# Editing an antibody against a MORN repeat protein

The target is a MORN repeat-containing protein from Moraxella bovoculi.

Target sequence: MLAGAVHAKELPERFNELIRTDEGCYLNNSFPKPKETASWTGGCVDGWADGFGVMRWHSDGVLTETYVGEYKKGRINGVGQYTW

Starting antibody Fv, with each chain numbered sequentially: VH: EVQLQQSGPELVQPGASVKISCKTSGYTIIYLAIHWVKQSHGKSLEWIGGIKAGTGETSYKQSFKDKATLTVDKSSSTAYMELNSLTSEDSAVYYCATTNLYYWGQGTLVTVSA VL: DILLTQSPAILSVSPGERVSFSCRASQSIFIKLHWFQQRINGSPRLLIEYVSLQASGIPSRFSGSGSGTDFTLTINSVESEDIADYYCQQVSSDTSTFGSGTKLEIK

Structure prediction before any mutation:
């Protein structure tokens, strides 16, 4: 489970494949994994994941990472928590 | 579907060590964290620690830092927990579980003879 | 550590009834609370993440609500297979903790 709360880190800007969440919002995918999908409970603004919510990533149907916090224009924004 | 298979029950003497294994199948372990959870008889669950299998990064509950050691052998897709200096208070069922405790092993009973 | 208090220790209901499990945190944990089921002789099973998000494969009769310090797991219509212990877990702090559990019995 969570080894401890972490702050959302500053991620390097990079060209990544866009990933479309199950709800239809887009986000930038920093570290692709096989057969990766994402679900997002927050909003969509202009097609991008935006606002506060829970982002869950699955690879081949297996949960690999969760982030609780804010997204802006499909990127992590501000302070949040990863759980692993 | 991910499955976690734990090693069998252990009966050990006080002062000994035990190493419990947790073999992952159905998905590659390198994208997972493996957590370990203690459940003493008739009691609640207690998180011991976790290891990110891809990097080897570990985190432990403070009370278990001197008790438990977590490792992973990526080539065999197996995570391990070693418990040292066993006392009767370490008698419990120990579970391994994947990232965010989504999939669980069947548990390993450790009994420390008094 | 953040203390999670579950009450009551035992709930006893008839099949088909609605039942609610209470979990109270010693400090605010926002929405960082999960629920688990453990049947006798079984491993724990994740039911609900982050208060209200059902885990994969969990029947729709399970739902969760709450925020801050007071949280509830609800089974809309209890079935015999729901006989189990239920635990809440907080993931707000560096060290996760679990509640003491509530046992569900079916009359």
């Amino acid at each position: 489970m969570l080894a401890g709360a972490v702050h959302a880190k500053e991620l390097p800007e990079r060209f990544n494949e866009l990933i479309r969440t199950d709800e239809g919002c887009y986000l930038n995918n920093s570290f692709p994994k096989p057969k990766e999908t994402a679900s997002w409970t927050g909003g969509c603004v202009d097609g991008w994941a935006d606002g506060f919510g829970v982002m869950r990533w699955h690879s081949d149907g297996v949960l690999t990472e969760t982030y609780v916090g804010e997204y802006k224009k499909g990127r992590i924004n501000g302070v949040g928590q990863y759980t692993w | 579907e991910v499955q976690l298979q734990q090693s069998g029950p252990e009966l050990v003497q006080p002062g000994a060590s035990v190493k419990i294994s947790c073999k992952t199948s159905g998905y590659t372990i390198i994208y997972l964290a493996i957590h370990w959870v203690k459940q003493s008889h008739g009691k609640s669950l207690e998180w011991i620690g976790g290891i990110k299998a891809g990097t080897g990064e570990t985190s432990y509950k403070q009370s278990f830092k001197d008790k438990a050691t977590l490792t992973v052998d990526k080539s065999s897709s197996t995570a391990y927990m070693e418990l040292n200096s066993l006392t009767s208070e370490d008698s419990a069922v120990y579970y391994c579980a994947t990232t965010n405790l989504y999939y669980w092993g069947q548990g390993t009973l450790v009994t420390v003879s008094a | 550590d953040i203390l999670l208090t579950q009450s009551p220790a035992i709930l006893s209901v008839s099949p088909g009834e609605r039942v609610s499990f209470s979990c109270r945190a010693s400090q605010s944990i926002f929405i960082k609370l999960h629920w688990f089921q453990q049947r006798i002789n079984g491993s724990p099973r994740l039911l609900i993440e982050y208060v209200s998000l059902q885990a994969s494969g969990i029947p729709s009769r399970f739902s969760g609500s709450g925020s801050g310090t007071d949280f509830t797991l609800t089974i809309n219509s209890v079935e015999s297979e729901d006989i189990a212990d239920y635990y809440c877990q907080q993931v707000s702090s560096d060290t996760s903790t679990f509640g003491s559990g509530t046992k569900l019995e079916i009359k």

Every structure and binding change here is a computer's prediction, not a laboratory observation.

## Heavy asparagine 100 to glutamine and leucine 101 to tyrosine

Does this mutant outperform the starting design? No, it is predicted to underperform.

Heavy Asn100 in CDR-H3 hydrogen bonds to the target's Thr66, Thr83 and Trp84 backbone, while heavy Leu101 rests against target Met1. The mutant has no reliable bound structure. Both replacements are bigger and may crowd a closely fitted loop, though either could be responsible.

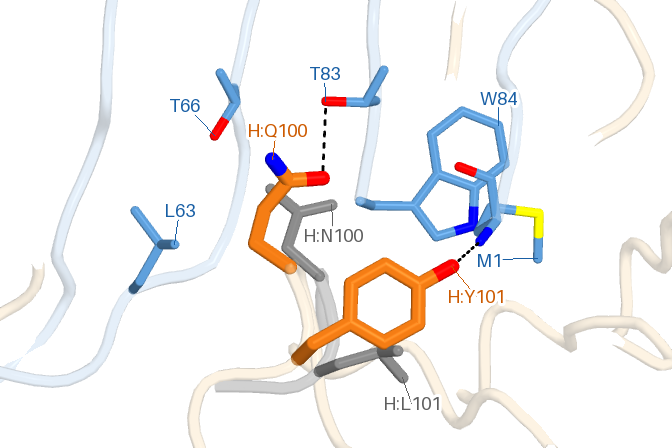
Heavy asparagine 100 to glutamine and leucine 101 to tyrosine near target Met1, Thr66, Thr83 and Trp84, with old side chains gray, new ones orange and target residues blue. Only one of the repeated predictions is pictured each time, with dashes for its possible hydrogen bonds; the text counts only contacts that most of the models share.

## Light tyrosine 50 to arginine and aspartate 94 to tyrosine

Better binder, worse binder, or equivalent? Worse than the current lead, by prediction.

Light Tyr50 in CDR-L2 lies across target Val54, Thr66 and Val68 and hydrogen bonds to Thr83. Light Asp94 only grazes the target's N-terminus. The mutant's placement is uncertain, but a flexible, charged arginine seems a poor substitute for a ring on that valine-rich surface.

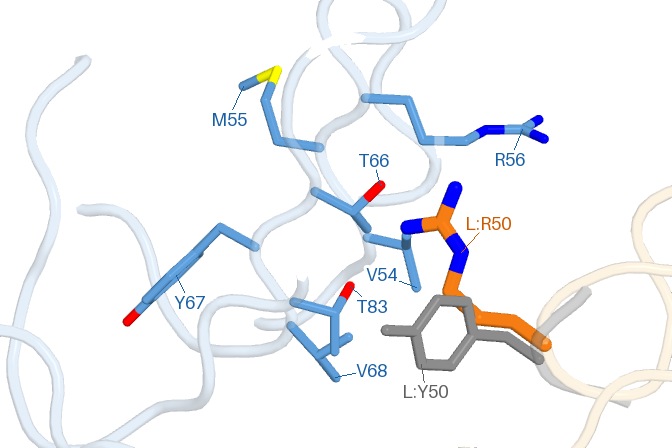
Light tyrosine 50 to arginine, overlaid on the earlier pose near target Val54, Thr66, Val68 and Thr83.

## Heavy lysine 52 to alanine and light serine 96 to glutamate

If we introduce these edits, does binding go down? Yes, predicted binding drops.

Heavy Lys52 in CDR-H2 leans on target Trp84, and light Ser96 just brushes target Met1. No dependable complex emerges for the mutant. Alanine may leave the tryptophan less covered, or glutamate may bring charge where it fits badly.

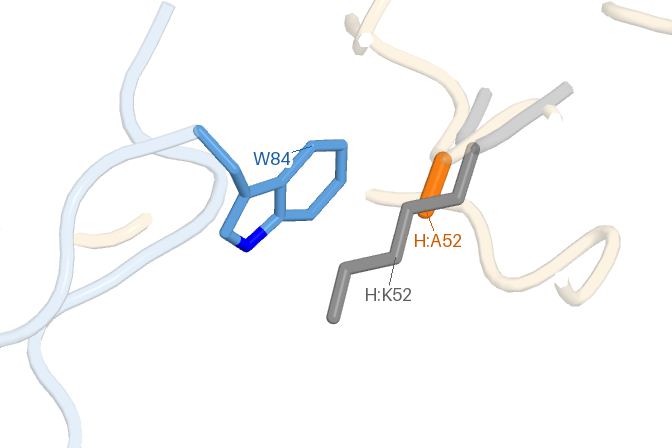
Heavy lysine 52 to alanine, overlaid on the earlier pose beside target Trp84.

## Heavy glycine 54 to tyrosine

Does this mutant bind less well than the current lead? No, it is expected to bind about as well.

Neither residue makes lasting contact with the target from this spot in CDR-H2. The ring seems to fit without contributing, and the edit is not kept.

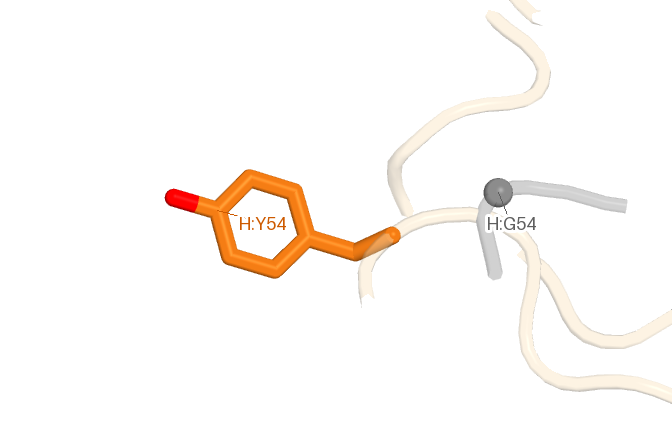
Heavy glycine 54 to tyrosine, with no target residue close enough to draw.

## Light lysine 32 to threonine

Is it fair to say that threonine outperforms lysine here? No, predicted performance is on par.

Light Lys32 in CDR-L1 presses against target Gln81 and hydrogen bonds to it, whereas the shorter threonine hardly reaches. Light Val91 also loses its backbone bond to Gln81. Meanwhile heavy Trp47 picks up target Leu2, and light Ile31 picks up target Phe52. The lysine's bond appears dispensable, but the lead stays unchanged.

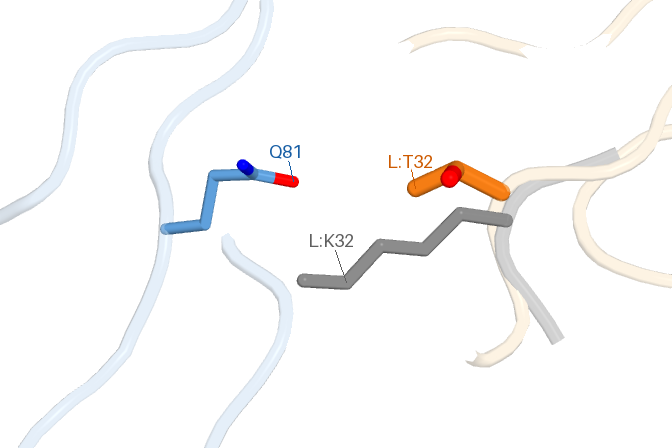
Light lysine 32 to threonine beside target Gln81.

## Heavy tyrosine 27 to isoleucine, light glutamate 49 to glycine and light valine 91 to isoleucine

How does this mutant rate: better, worse or equivalent? It is computed to be a worse binder.

Heavy Tyr27 in CDR-H1 hydrogen bonds to target Ser59 and covers Asp60, Val62 and Thr64. Light Glu49, a framework residue, forms a salt bridge with target Arg56, and light Val91 touches target Leu2 and Gln81. The mutant cannot be placed with confidence. Removing the hydroxyl and the negative charge together plausibly costs it its polar anchors.

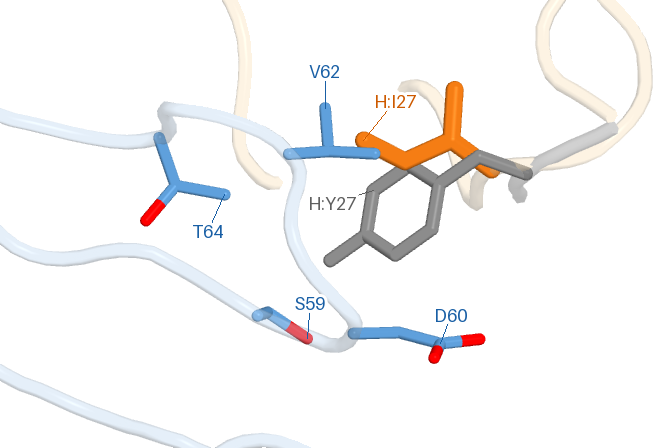
Heavy tyrosine 27 to isoleucine, overlaid on the earlier pose near target Ser59, Asp60, Val62 and Thr64.

## Heavy isoleucine 51 to tyrosine and tyrosine 103 to tryptophan

Does binding fall with these larger side chains? No, in the model it holds steady.

Heavy position 51 skims target Trp84 before and after, and heavy 103 loses a faint touch on target Gly61. New contacts appear elsewhere, including a salt bridge from heavy Lys52 to target Glu65, without a net benefit. Both edits seem peripheral, and neither is kept.

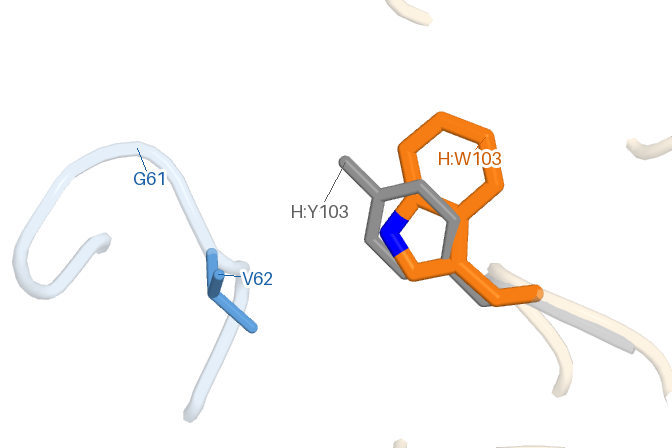
Heavy tyrosine 103 to tryptophan near target Gly61 and Val62.

## Heavy tyrosine 27 to lysine and serine 59 to alanine

Does this pair bind less well than the current lead? Yes, less well, the prediction says.

The edits remove the heavy Tyr27 ring from the target's Ser59 to Thr64 stretch and trim heavy Ser59, which touches target Trp84. The resulting pose is unreliable. Both mutants lacking heavy Tyr27 have fared worse, suggesting that it matters, although each carries other edits.

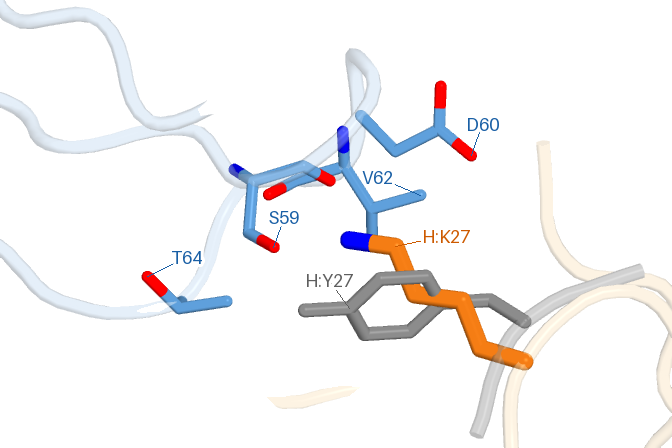
Heavy tyrosine 27 to lysine, overlaid on the earlier pose near target Ser59, Asp60, Val62 and Thr64.

## Light lysine 32 to phenylalanine

Does phenylalanine here outperform the current lead? Yes, it is predicted to bind better.

The ring gives up lysine's hydrogen bond to target Gln81 but still lies against that residue, and it also reaches target Val68. The heavy Trp47 and light Ile31 contacts seen with threonine return. Since threonine brought no gain, nonpolar contact with Val68 is the likelier explanation. This mutant becomes the current lead.

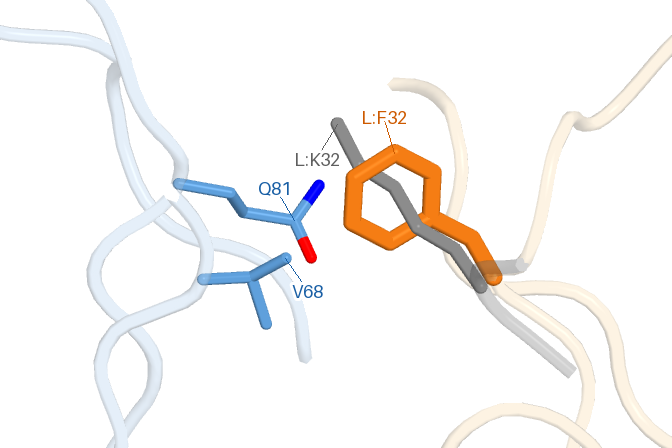
Light lysine 32 to phenylalanine beside target Val68 and Gln81.

## Heavy tyrosine 31 to leucine

Is the leucine mutant better, worse or equivalent? Its predicted binding is worse.

Heavy Tyr31 in CDR-H1 rests on target Lys33 and Pro34, while leucine keeps only Lys33. Aromatic rings pack well against proline, and losing that contact probably outweighs a new bond from heavy Tyr27 to the target's Ser59 backbone.

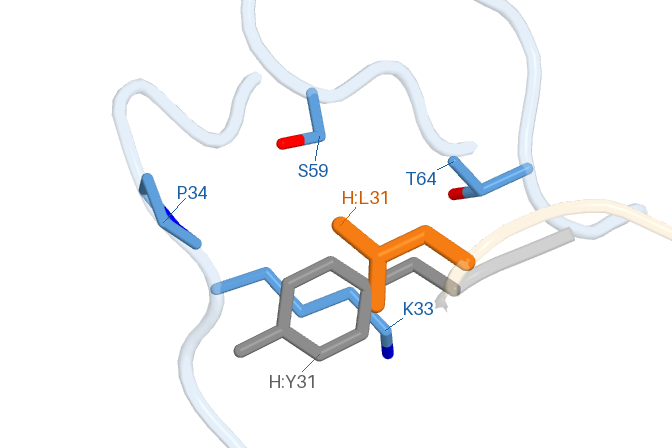
Heavy tyrosine 31 to leucine near target Lys33, Pro34, Ser59 and Thr64.

## Heavy tyrosine 102 to glutamate and light tyrosine 50 to phenylalanine

If both tyrosines are replaced, does binding go down? No, predicted binding goes up by a large margin.

Heavy Glu102 in CDR-H3 keeps the tyrosine's contact with target Leu63 and adds a hydrogen bond to its backbone. Light Phe50 still covers target Val54, Thr66 and Val68, and now packs against Thr83 instead of hydrogen bonding to it. Light Ile31 lets go of target Phe52. The new bond, a more hydrophobic ring on the target's strands, or both could explain the gain. Both edits join the lead.

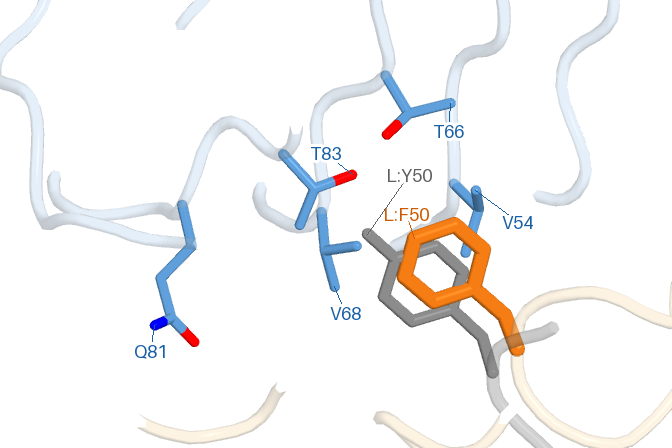
Light tyrosine 50 to phenylalanine among target Val54, Thr66, Val68 and Thr83.

## Heavy tyrosine 31 to glutamate and threonine 99 to aspartate

Does this mutant bind less well than the current lead? Yes, far less well in the prediction.

Heavy Thr99 nestles against target Leu63, Thr64 and Trp84, and heavy Tyr31 supplies the ring on target Pro34. No trustworthy pose is found with the two acids. Aspartate may be costly to bury among those largely nonpolar neighbours, on top of the lost ring.

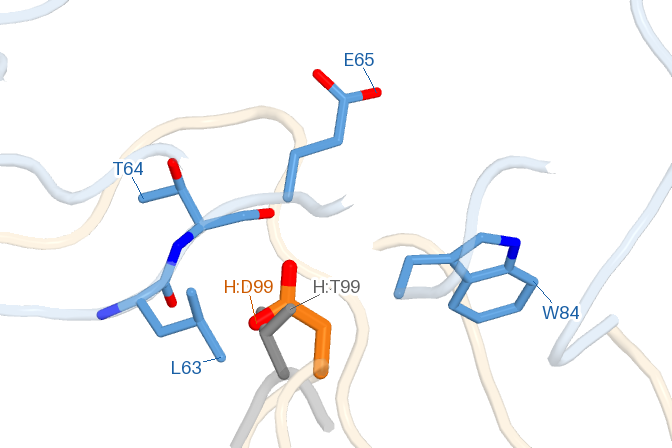
Heavy threonine 99 to aspartate, overlaid on the earlier pose near target Leu63, Thr64, Glu65 and Trp84.

## Heavy serine 59 to aspartate and light phenylalanine 50 to tyrosine

Would it be correct to say that this mutant outperforms the current lead? No, it is modelled as the weaker binder.

Heavy Asp59 touches target Trp84 as serine did. Light Tyr50 hydrogen bonds to target Thr66 and Thr83, and light Val91 regains its backbone bond to target Gln81. Extra hydrogen bonds need not help, since polar groups must shed water to form them. That cost could apply to either edit.

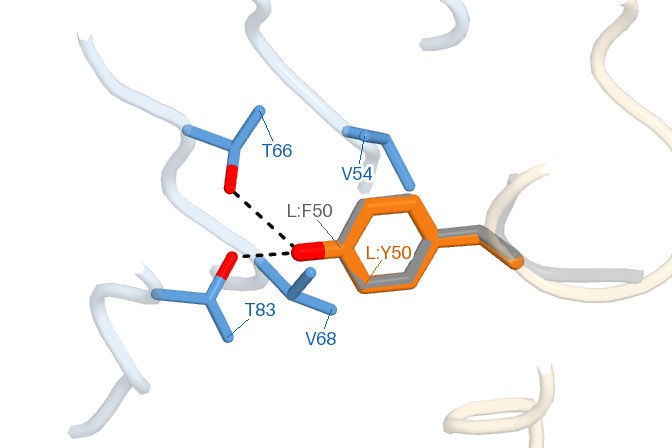
Light phenylalanine 50 to tyrosine among target Val54, Thr66, Val68 and Thr83.

## Light phenylalanine 32 to valine, leucine 53 to glutamate and serine 93 to asparagine

Better, worse or equivalent to the current lead? Far worse, the model predicts.

Light Val32 touches target Gln81 and Thr83 but misses Val68. Light Leu53 in CDR-L2 lay against target Thr41, Val54 and Arg56, and glutamate trades all that for a salt bridge to Arg56. Light 93 stays marginal. The antibody also shifts, pulling heavy Tyr27 off target Ser59 and Asp60. The new charge pair apparently cannot repay the lost packing.

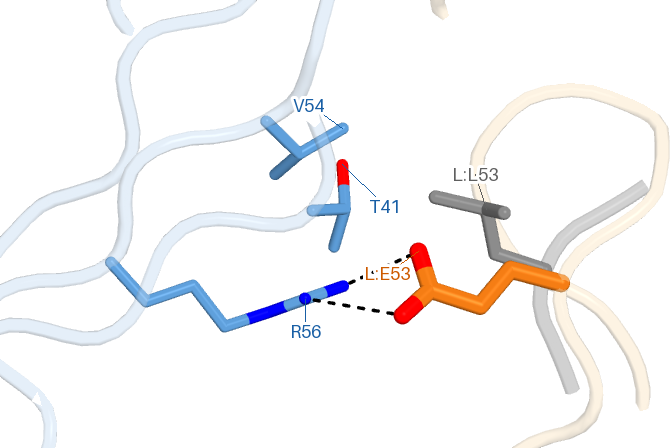
Light leucine 53 to glutamate near target Thr41, Val54 and Arg56, with the old binder overlaid on the new pose.

## Heavy glycine 54 to tyrosine, light glutamine 54 to tyrosine and light serine 96 to asparagine

With these edits in place, does binding go down? No, it is expected to go up.

Heavy Tyr54 again stays clear of the target. Light Tyr54 keeps the backbone hydrogen bond that glutamine made to target Arg56, and light Asn96 only grazes target Met1. These contacts do not explain the gain. The heavy edit was neutral alone in an earlier design, which tentatively points to the light chain. All three are carried forward.

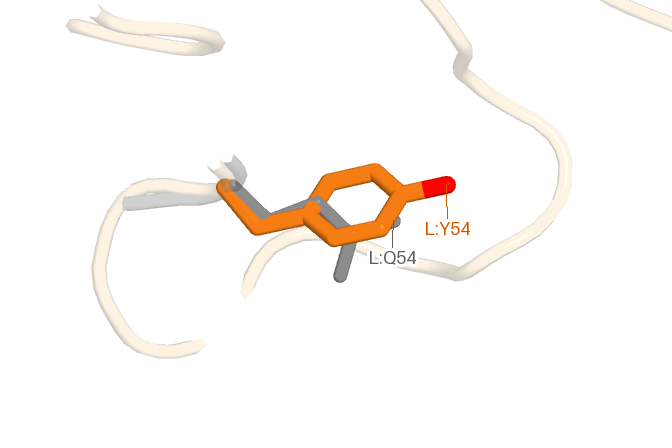
Light glutamine 54 to tyrosine, with no target residue close enough to draw.

## Heavy tyrosine 31 to glycine and light phenylalanine 50 to tyrosine

Does this mutant bind less well than the current lead? Yes, its computed binding is much weaker.

Heavy Gly31 abandons target Lys33 and Pro34 and only brushes Thr64. Light Tyr50 again swaps packing against target Thr83 for a hydrogen bond. Since even leucine at heavy 31 was a setback, removing the side chain probably hurts, and the restored hydroxyl may add to the loss.

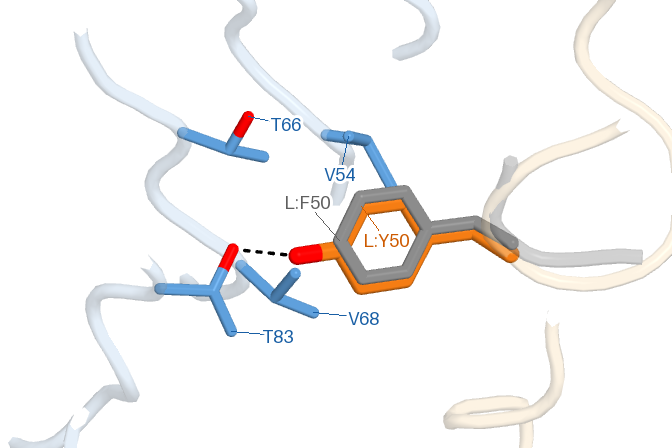
Light phenylalanine 50 to tyrosine beside target Val54, Thr66, Val68 and Thr83.

## Heavy tyrosine 31 to glutamate and light tyrosine 54 to lysine

Can we say that this mutant outperforms the current lead? No, it is predicted to fall short.

Heavy Glu31 hydrogen bonds to target Ser59 but leaves Lys33 and Pro34 behind. Light Lys54 loses the backbone bond to target Arg56 and hardly touches it, perhaps because like charges repel. Either change could account for the drop.

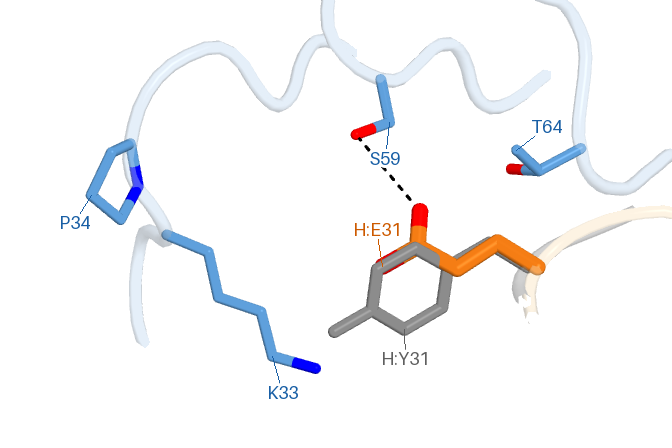
Heavy tyrosine 31 to glutamate near target Lys33, Pro34, Ser59 and Thr64.

## What this target wants from a binder

The best design overall carries heavy Tyr54 and Glu102 with light Phe32, Phe50, Tyr54 and Asn96. It is predicted to bind far better than the start, with moderate confidence in its interface.

Final sequence: VH: EVQLQQSGPELVQPGASVKISCKTSGYTIIYLAIHWVKQSHGKSLEWIGGIKAYTGETSYKQSFKDKATLTVDKSSSTAYMELNSLTSEDSAVYYCATTNLEYWGQGTLVTVSA VL: DILLTQSPAILSVSPGERVSFSCRASQSIFIFLHWFQQRINGSPRLLIEFVSLYASGIPSRFSGSGSGTDFTLTINSVESEDIADYYCQQVSSDTNTFGSGTKLEIK

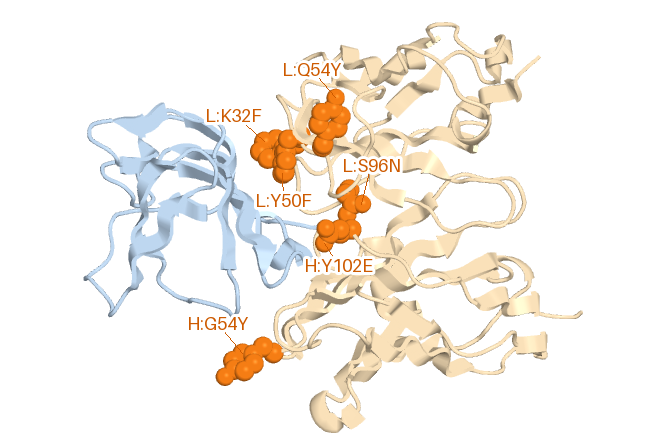
The final complex, with the target pale blue, the binder pale orange and side chains that differ from the start as orange spheres.

The predictions favor nonpolar cover on the target's strands around Val54, Thr66, Val68 and Thr83, supplied by light Phe32, Phe50 and Leu53. Of these, only Phe32 shows its benefit in isolation. They also favor tyrosine at heavy 31, against target Lys33 and Pro34, and with less direct evidence at heavy 27, against target Ser59 to Val62.

Around target Trp84, the favored designs retain heavy Ala33, His35, Lys52, Ser59 and Thr99. Their polar anchors include heavy Asn100 to target Thr66, Thr83 and Trp84, heavy Glu102 to the target's Leu63 backbone, and light Glu49 to target Arg56.

The predictions argue against enlarging heavy 100 and 101 together, replacing the rings at heavy 27 and 31, or putting charge at heavy 99 or light 50 and 53, though most of that evidence comes from combined edits. At this interface, they give little reason to trade established packing for an extra hydrogen bond or salt bridge.